# Designing a minibinder against a DUF4286 protein

The target is a DUF4286 domain-containing protein from Bacteroidota, possibly represented here by a single domain.

Target sequence: MIIYNVTTKVTNNINEEWLRWMKQEHIPKIMATGLFHDFRICRLLEQDDQDGPTYSIQYFTDTLENYQTYLSEHAPALRQSSYLLFGSQFVSFRTVMQVV

Starting binder, 91 residues: SSEKNKEIKEFLKKLRKLVKGEGLSKSDKTLLLFAINDAEDMDFDKYFEDFKSDFDFEKIFEELKKASPSELAREILRVLSKLLNALAFNQ

This is the structural model for those sequences.
Amino acid sequence: MIIYNVTTKVTNNINEEWLRWMKQEHIPKIMATGLFHDFRICRLLEQDDQDGPTYSIQYFTDTLENYQTYLSEHAPALRQSSYLLFGSQFVSFRTVMQVV
Amino acid sequence: SSEKNKEIKEFLKKLRKLVKGEGLSKSDKTLLLFAINDAEDMDFDKYFEDFKSDFDFEKIFEELKKASPSELAREILRVLSKLLNALAFNQ
């Protein structure tokens, strides 16, 4: 089992709207690709939240190939939508993991 | 071209030094260093030739140096977001 994890810090200003958009729009669009069969969104604890919270969004798939297909065929457009809406008010980085 | 690619890499190197400096929390340093590492792993030669944004990296860096310690993490996040968006947009 493969986990595509995206860690995202958002500013306090956008937090409420970004979280609503993630749950109602962005995550559903990623799931609609058919490449992931489950997801989880968590807020990271024990962080410096002064400027805003940090989240982990995990997408679950069976194969590394599904993740690589997502990255090459879908991720650019979906990342573009994030930047168009929220601009410079968040930063993300990705980690691909295998369940052991 | 390779000249813009070198300019982006030099900017990321300067940004990394700024992040390691004073004024940022340990957790913000960790997060921002991971984000810089992710940006450095991108194939800039592939994305750079399609790069359409007019980034003035010297001006951006001087503005970051003016940021208060309490705002520095957010300003660095904003700049990285803009850079990553510009790179991702030019397929």

The target's site spans strands bearing Lys9, Val91 and Phe93, an acidic loop with Asp48 and Asp51, a loop around Ser88, and a helix carrying Tyr83. All structures and binding effects described here come from computational prediction, not laboratory measurement.

## S25I/F89R

Problem: What happens when the binder's loop serine becomes isoleucine and a helix 4 phenylalanine becomes arginine?

Solution: S25I/F89R decreases predicted affinity. Neither the starting design nor this candidate is placed reliably on the target, so contacts cannot explain why.

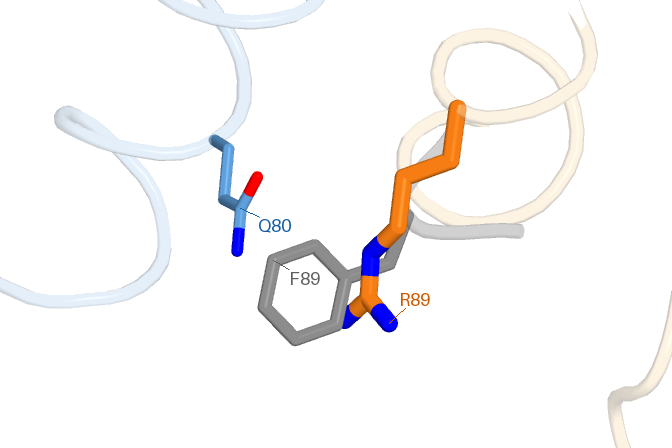
F89R beside target Gln80, with the old side chain gray, the new one orange and target residues blue. Here and below, any dashes link polar atoms that lie close in one sampled model; the text counts only contacts that most of the models share.

## S25M

Problem: How does flexible methionine fare at the same loop position?

Solution: Predicted affinity decreases with S25M too. A greasy chain replaces a small hydroxyl group, but the binding arrangement remains too uncertain to interpret.

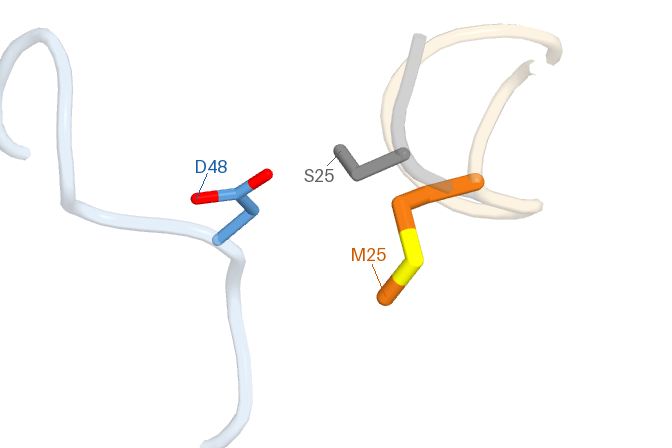
S25M with target Asp48.

## D28E

Problem: What if an acidic side chain on binder helix 2 grows by one carbon?

Solution: D28E decreases predicted affinity, so the starting design stays. The negative charge now reaches farther, though there is still no dependable pose to show what it meets.

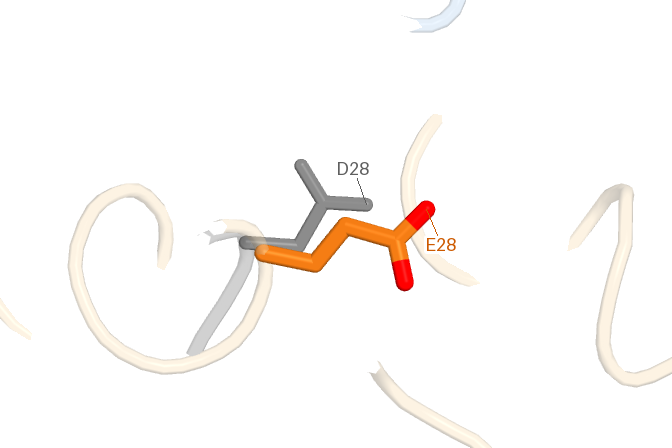
D28E, with the old binder overlaid on the new pose and no target residue near enough to draw.

## L31F/L84M

Problem: What follows from swapping leucines on binder helices 2 and 4 for phenylalanine and methionine?

Solution: With L31F/L84M, predicted affinity increases greatly, making this the best design so far. A well-defined pose emerges, with binder Phe31 lying against target Thr7, Lys9, Thr54, Val91 and Phe93, while binder Met84 only grazes target Val91 and Ser92. A broad aromatic ring suits a sheet surface made of nonpolar groups and lysine's carbon chain. Phe31 plausibly matters more, but the swaps are not tested separately, and both carry forward.

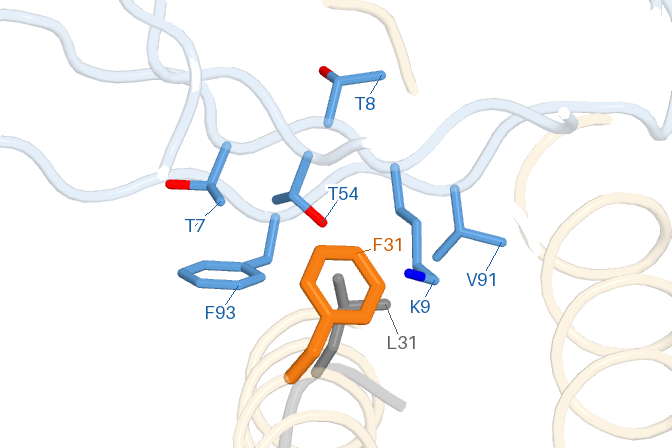
L31F among target Thr7, Thr8, Lys9, Thr54, Val91 and Phe93.

## D38Q/F89M

Problem: Suppose binder Asp38 becomes neutral glutamine and Phe89 becomes methionine. What changes?

Solution: Predicted affinity decreases for D38Q/F89M. Gln38 keeps the aspartate's contacts with target Phe93 and the Arg94 backbone, and adds a hydrogen bond to the Ser92 backbone, but loses the salt bridge to Arg94. Binder Met89 newly reaches target Gln80 and Tyr83. The lost charge pairing may outweigh these gains.

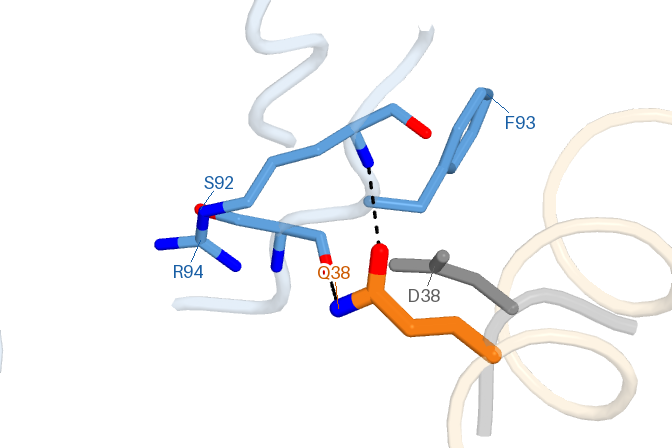
D38Q with target Ser92, Phe93 and Arg94.

## N90F

Problem: Does an extra aromatic ring near the binder's C-terminus matter?

Solution: N90F leaves predicted affinity about the same. Neither asparagine nor phenylalanine stays in touch with the target, so the ring presumably has nothing to bury itself against.

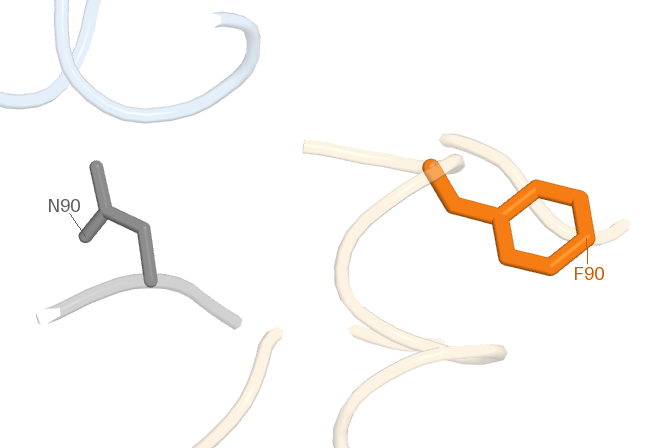
N90F, with the old binder superimposed on the new pose and no target residue within drawing range.

## S25K/R78L

Problem: What if the binder gains a positive charge in its loop and loses one on helix 4?

Solution: S25K/R78L brings a large decrease in predicted affinity. Lys25 forms a salt bridge with target Asp48, replacing serine's hydrogen bond and close packing, while binder Ser27 and Asp28 lose contacts with target Gln47 and Asp48. Leu78 gives up arginine's faint contact with target Ser88. New contacts elsewhere, to target Pro76, Tyr83 and Thr95, do not compensate. A disturbed fit at the acidic loop is a possible cause, though either swap could contribute.

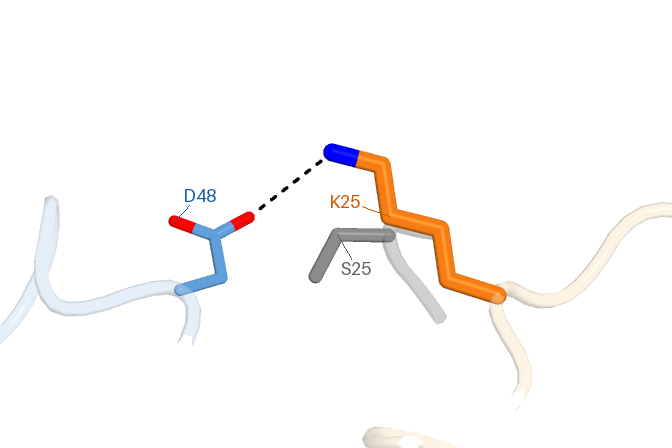
S25K with target Asp48.

## F34A/A73V

Problem: How does the binder respond to shrinking Phe34 and enlarging Ala73?

Solution: Predicted affinity holds roughly steady with F34A/A73V. Alanine still meets target Phe93, as the ring did, and valine turns a marginal contact with target Asp51 into a closer one. The ring seems dispensable, unless the effects cancel. Neither swap is kept.

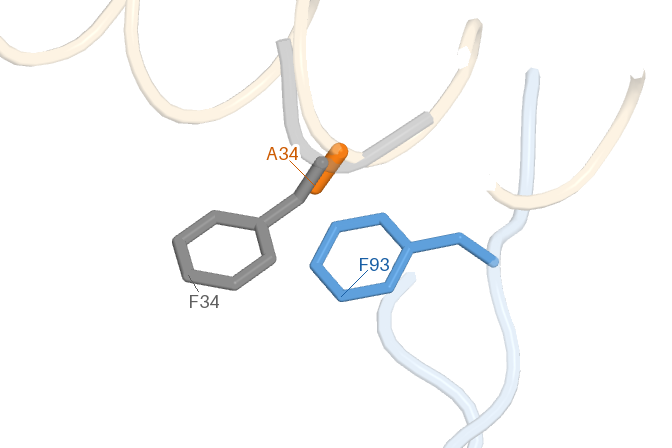
F34A with target Phe93.

## S81M/F89A

Problem: On binder helix 4, what comes of a longer side chain at 81 and a shorter one at 89?

Solution: Predicted affinity decreases sharply with S81M/F89A. Ser81 hydrogen-bonds to the target backbone at Gly87, Ser88 and Phe90; methionine instead presses against target Thr11 and Ser88 through Val91. The binder shifts, gaining contacts around target Tyr83 and Ser88 but losing some at Gln47 and Asp48. Position 89 makes no lasting contact either way, so crowding at 81 is the likelier explanation.

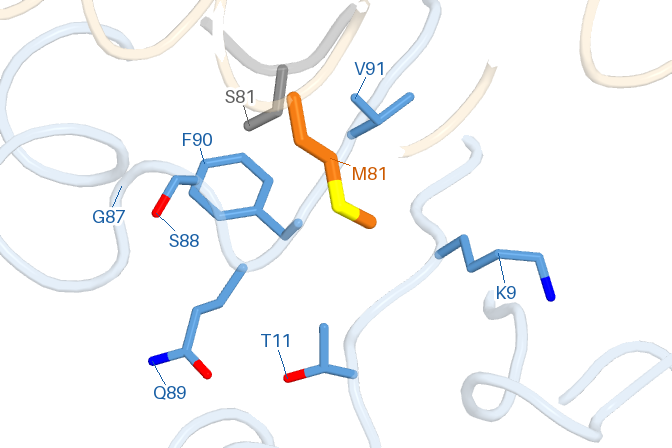
S81M among target Lys9, Thr11 and Gly87 through Val91.

## F89L

Problem: What does leucine alone do at binder position 89?

Solution: F89L has little effect on predicted affinity and is not kept. Leucine rests against target Gln80 and Leu84, where phenylalanine has no consistent partner. This peripheral packing appears to be worth little.

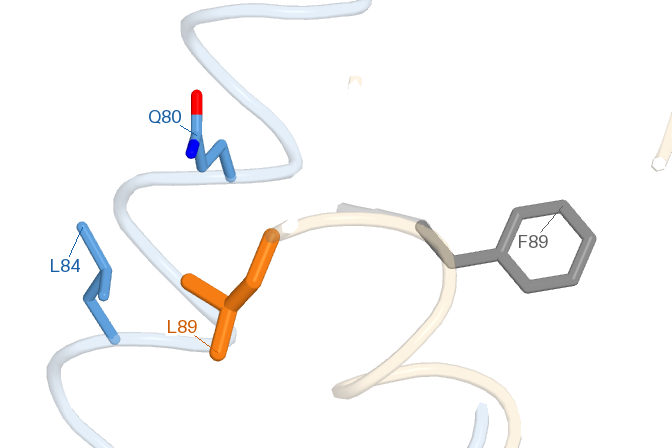
F89L with target Gln80 and Leu84, the old binder overlaid on the new pose.

## R74K/L80A

Problem: What happens when binder helix 4 exchanges arginine for lysine and leucine for alanine?

Solution: R74K/L80A greatly decreases predicted affinity. Lys74 still touches target Asp51 but lacks arginine's salt bridge, and Ala80 scarcely reaches target Val91, which leucine packs against. Either loss may be responsible: equal charge does not guarantee equal geometry, and a methyl group covers much less nonpolar surface than leucine.

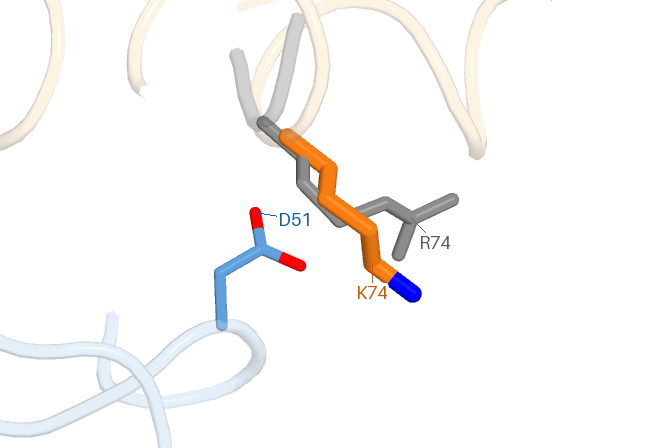
R74K with target Asp51.

## D28N

Problem: What if binder Asp28 keeps its shape but loses its charge?

Solution: Predicted affinity increases with D28N, and this candidate becomes the best design so far. Aspartate forms a salt bridge with target Lys9 but also sits near the target's negative Asp48 and Asp51. Asparagine surrenders the bridge, stays against Asp48 and hydrogen-bonds to it. Relief from repulsion, together with that bond, probably outweighs the lost attraction.

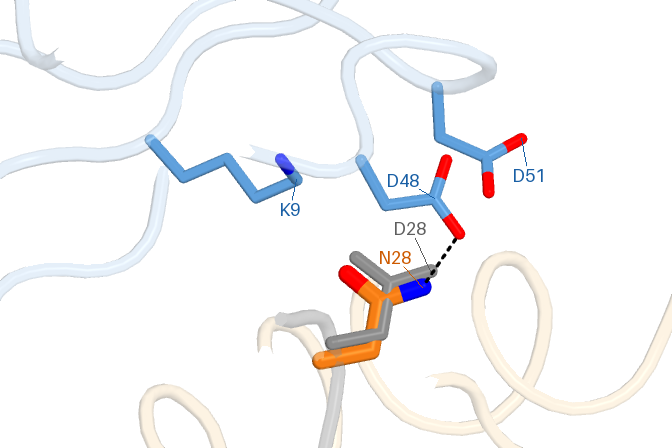
D28N with target Lys9, Asp48 and Asp51.

## S81G/A86M

Problem: With Asn28 in place, how do glycine at binder position 81 and methionine at 86 fare?

Solution: S81G/A86M leaves predicted affinity essentially unchanged. Glycine loses serine's hydrogen bonds to the backbone of target Ser88 and Phe90 and merely brushes the surface. Position 86 engages nothing on the target, before or after. Those bonds may contribute less than their appearance suggests.

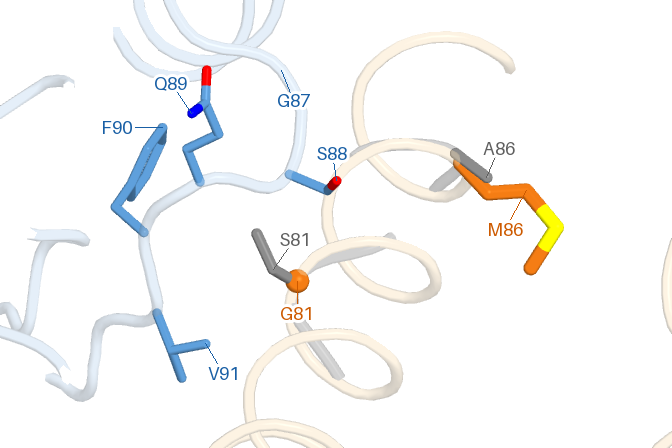
S81G/A86M with target Gly87 through Val91.

## F44W/S81G

Problem: And if the same glycine comes with tryptophan in a binder loop?

Solution: Predicted affinity again stays level with F44W/S81G, and neither glycine candidate is adopted. Neither ring at 44 holds a target contact, and the same serine hydrogen bonds disappear. Set beside the methionine candidate, this suggests that small size matters more at 81 than hydrogen bonding.

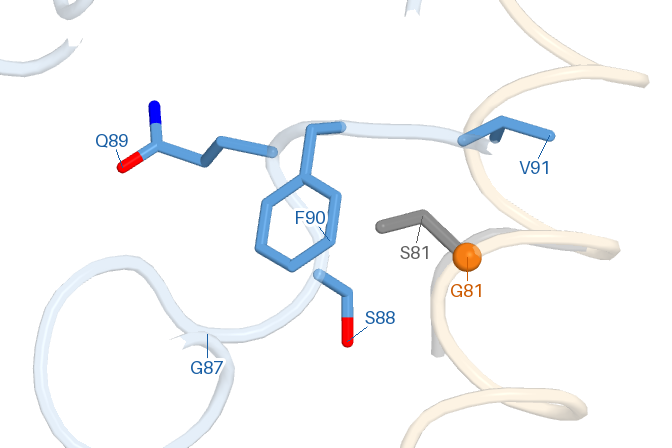
S81G with target Gly87 through Val91.

## F34Q

Problem: What does a polar amide do in place of the ring of binder Phe34?

Solution: F34Q makes no appreciable difference to predicted affinity, so Phe34 stays. Glutamine also lies against target Phe93, and a backbone hydrogen bond appears between binder Ser70 and target Gln50. Position 34 apparently does not need an aromatic side chain.

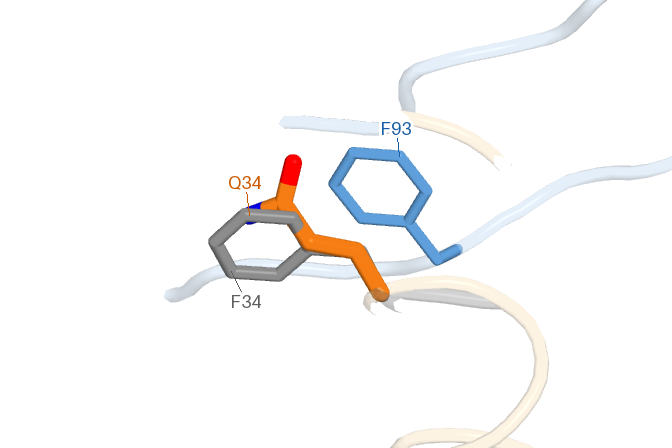
F34Q with target Phe93.

## L77K/S81R

Problem: What is the effect of adding two long, positive side chains to binder helix 4?

Solution: L77K/S81R causes a steep decrease in predicted affinity. Leu77 nestles against target Lys9 and Val91; lysine gains a salt bridge to target Asp51 but loses Val91 and brings like charge near Lys9. Arg81 spreads over target Ser88 through Val91, keeping the backbone bond to Ser88 but not Phe90, and binder Lys82 loses touch with Ser88. Repulsion, lost nonpolar packing and crowding could all contribute.

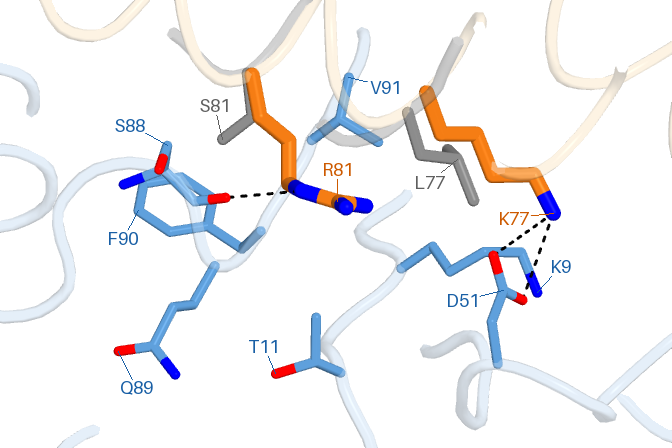
L77K/S81R among target Lys9, Thr11, Asp51 and Ser88 through Val91.

## K82S

Problem: Does shortening binder Lys82 to serine change anything?

Solution: Predicted affinity is much the same with K82S, which is not retained. A hydrogen bond to target Ser88 replaces packing against that residue, seemingly an even exchange.

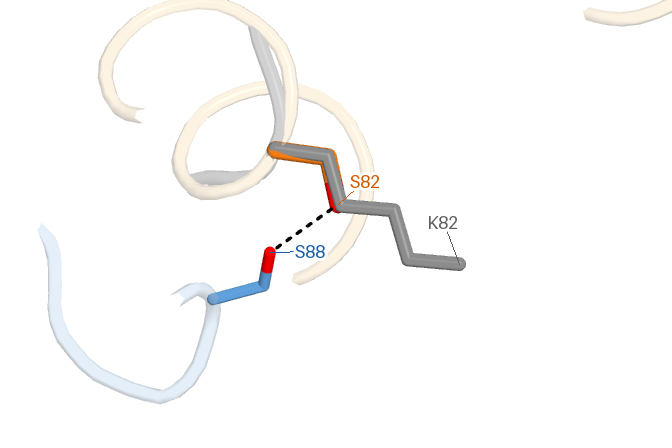
K82S with target Ser88.

## F34L/M84Q

Problem: What if binder Phe34 becomes leucine while Met84 becomes glutamine?

Solution: With F34L/M84Q, predicted affinity hardly moves, and neither swap is kept. Leu34 preserves the contact with target Phe93. Where methionine only skims the surface, Gln84 meets target Val91 and hydrogen-bonds to the Ser92 backbone. Both positions appear tolerant.

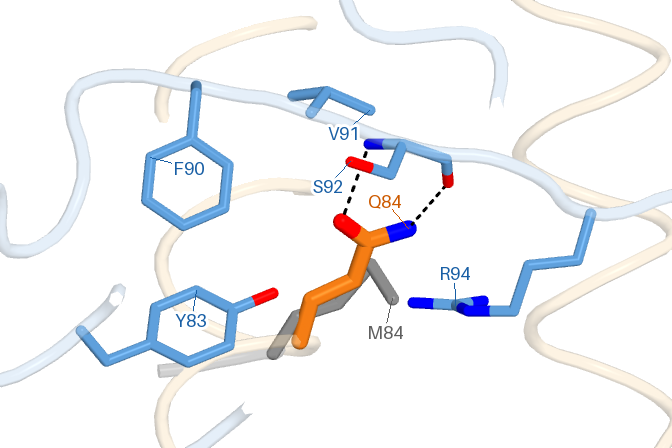
M84Q with target Tyr83, Phe90, Val91, Ser92 and Arg94.

## What this target wants

The best design overall carries D28N/L31F/L84M, with a confidently modelled interface and predicted affinity far above the start.

Final sequence: SSEKNKEIKEFLKKLRKLVKGEGLSKSNKTFLLFAINDAEDMDFDKYFEDFKSDFDFEKIFEELKKASPSELAREILRVLSKLMNALAFNQ

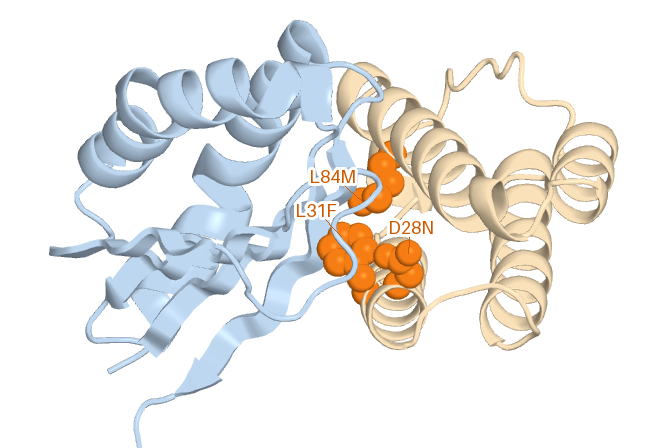
The final complex, with the target pale blue, the binder pale orange and the D28N/L31F/L84M side chains as orange spheres.

The predictions favor a nonpolar center over the target's sheet: aromatic Phe31 on the binder, with Leu77 and Leu80 also covering target Val91. Around it, they favor compact, neutral, polar Ser25 and Asn28 facing target Asp48, acidic Asp38 opposite target Arg94, Arg74 beside target Asp51, and a small residue at 81. Only the preference at 28 is isolated by a single swap within a defined pose; the others are inferred mainly from paired swaps.

Binder positions 34, 82, 84 and 90 look permissive. The predictions discourage negative charge at 28, and probably also positive charge at 77, trimming Leu80, and bulk at 25 or 81. A new salt bridge or extra contact is no guarantee of higher predicted affinity when the surrounding fit suffers.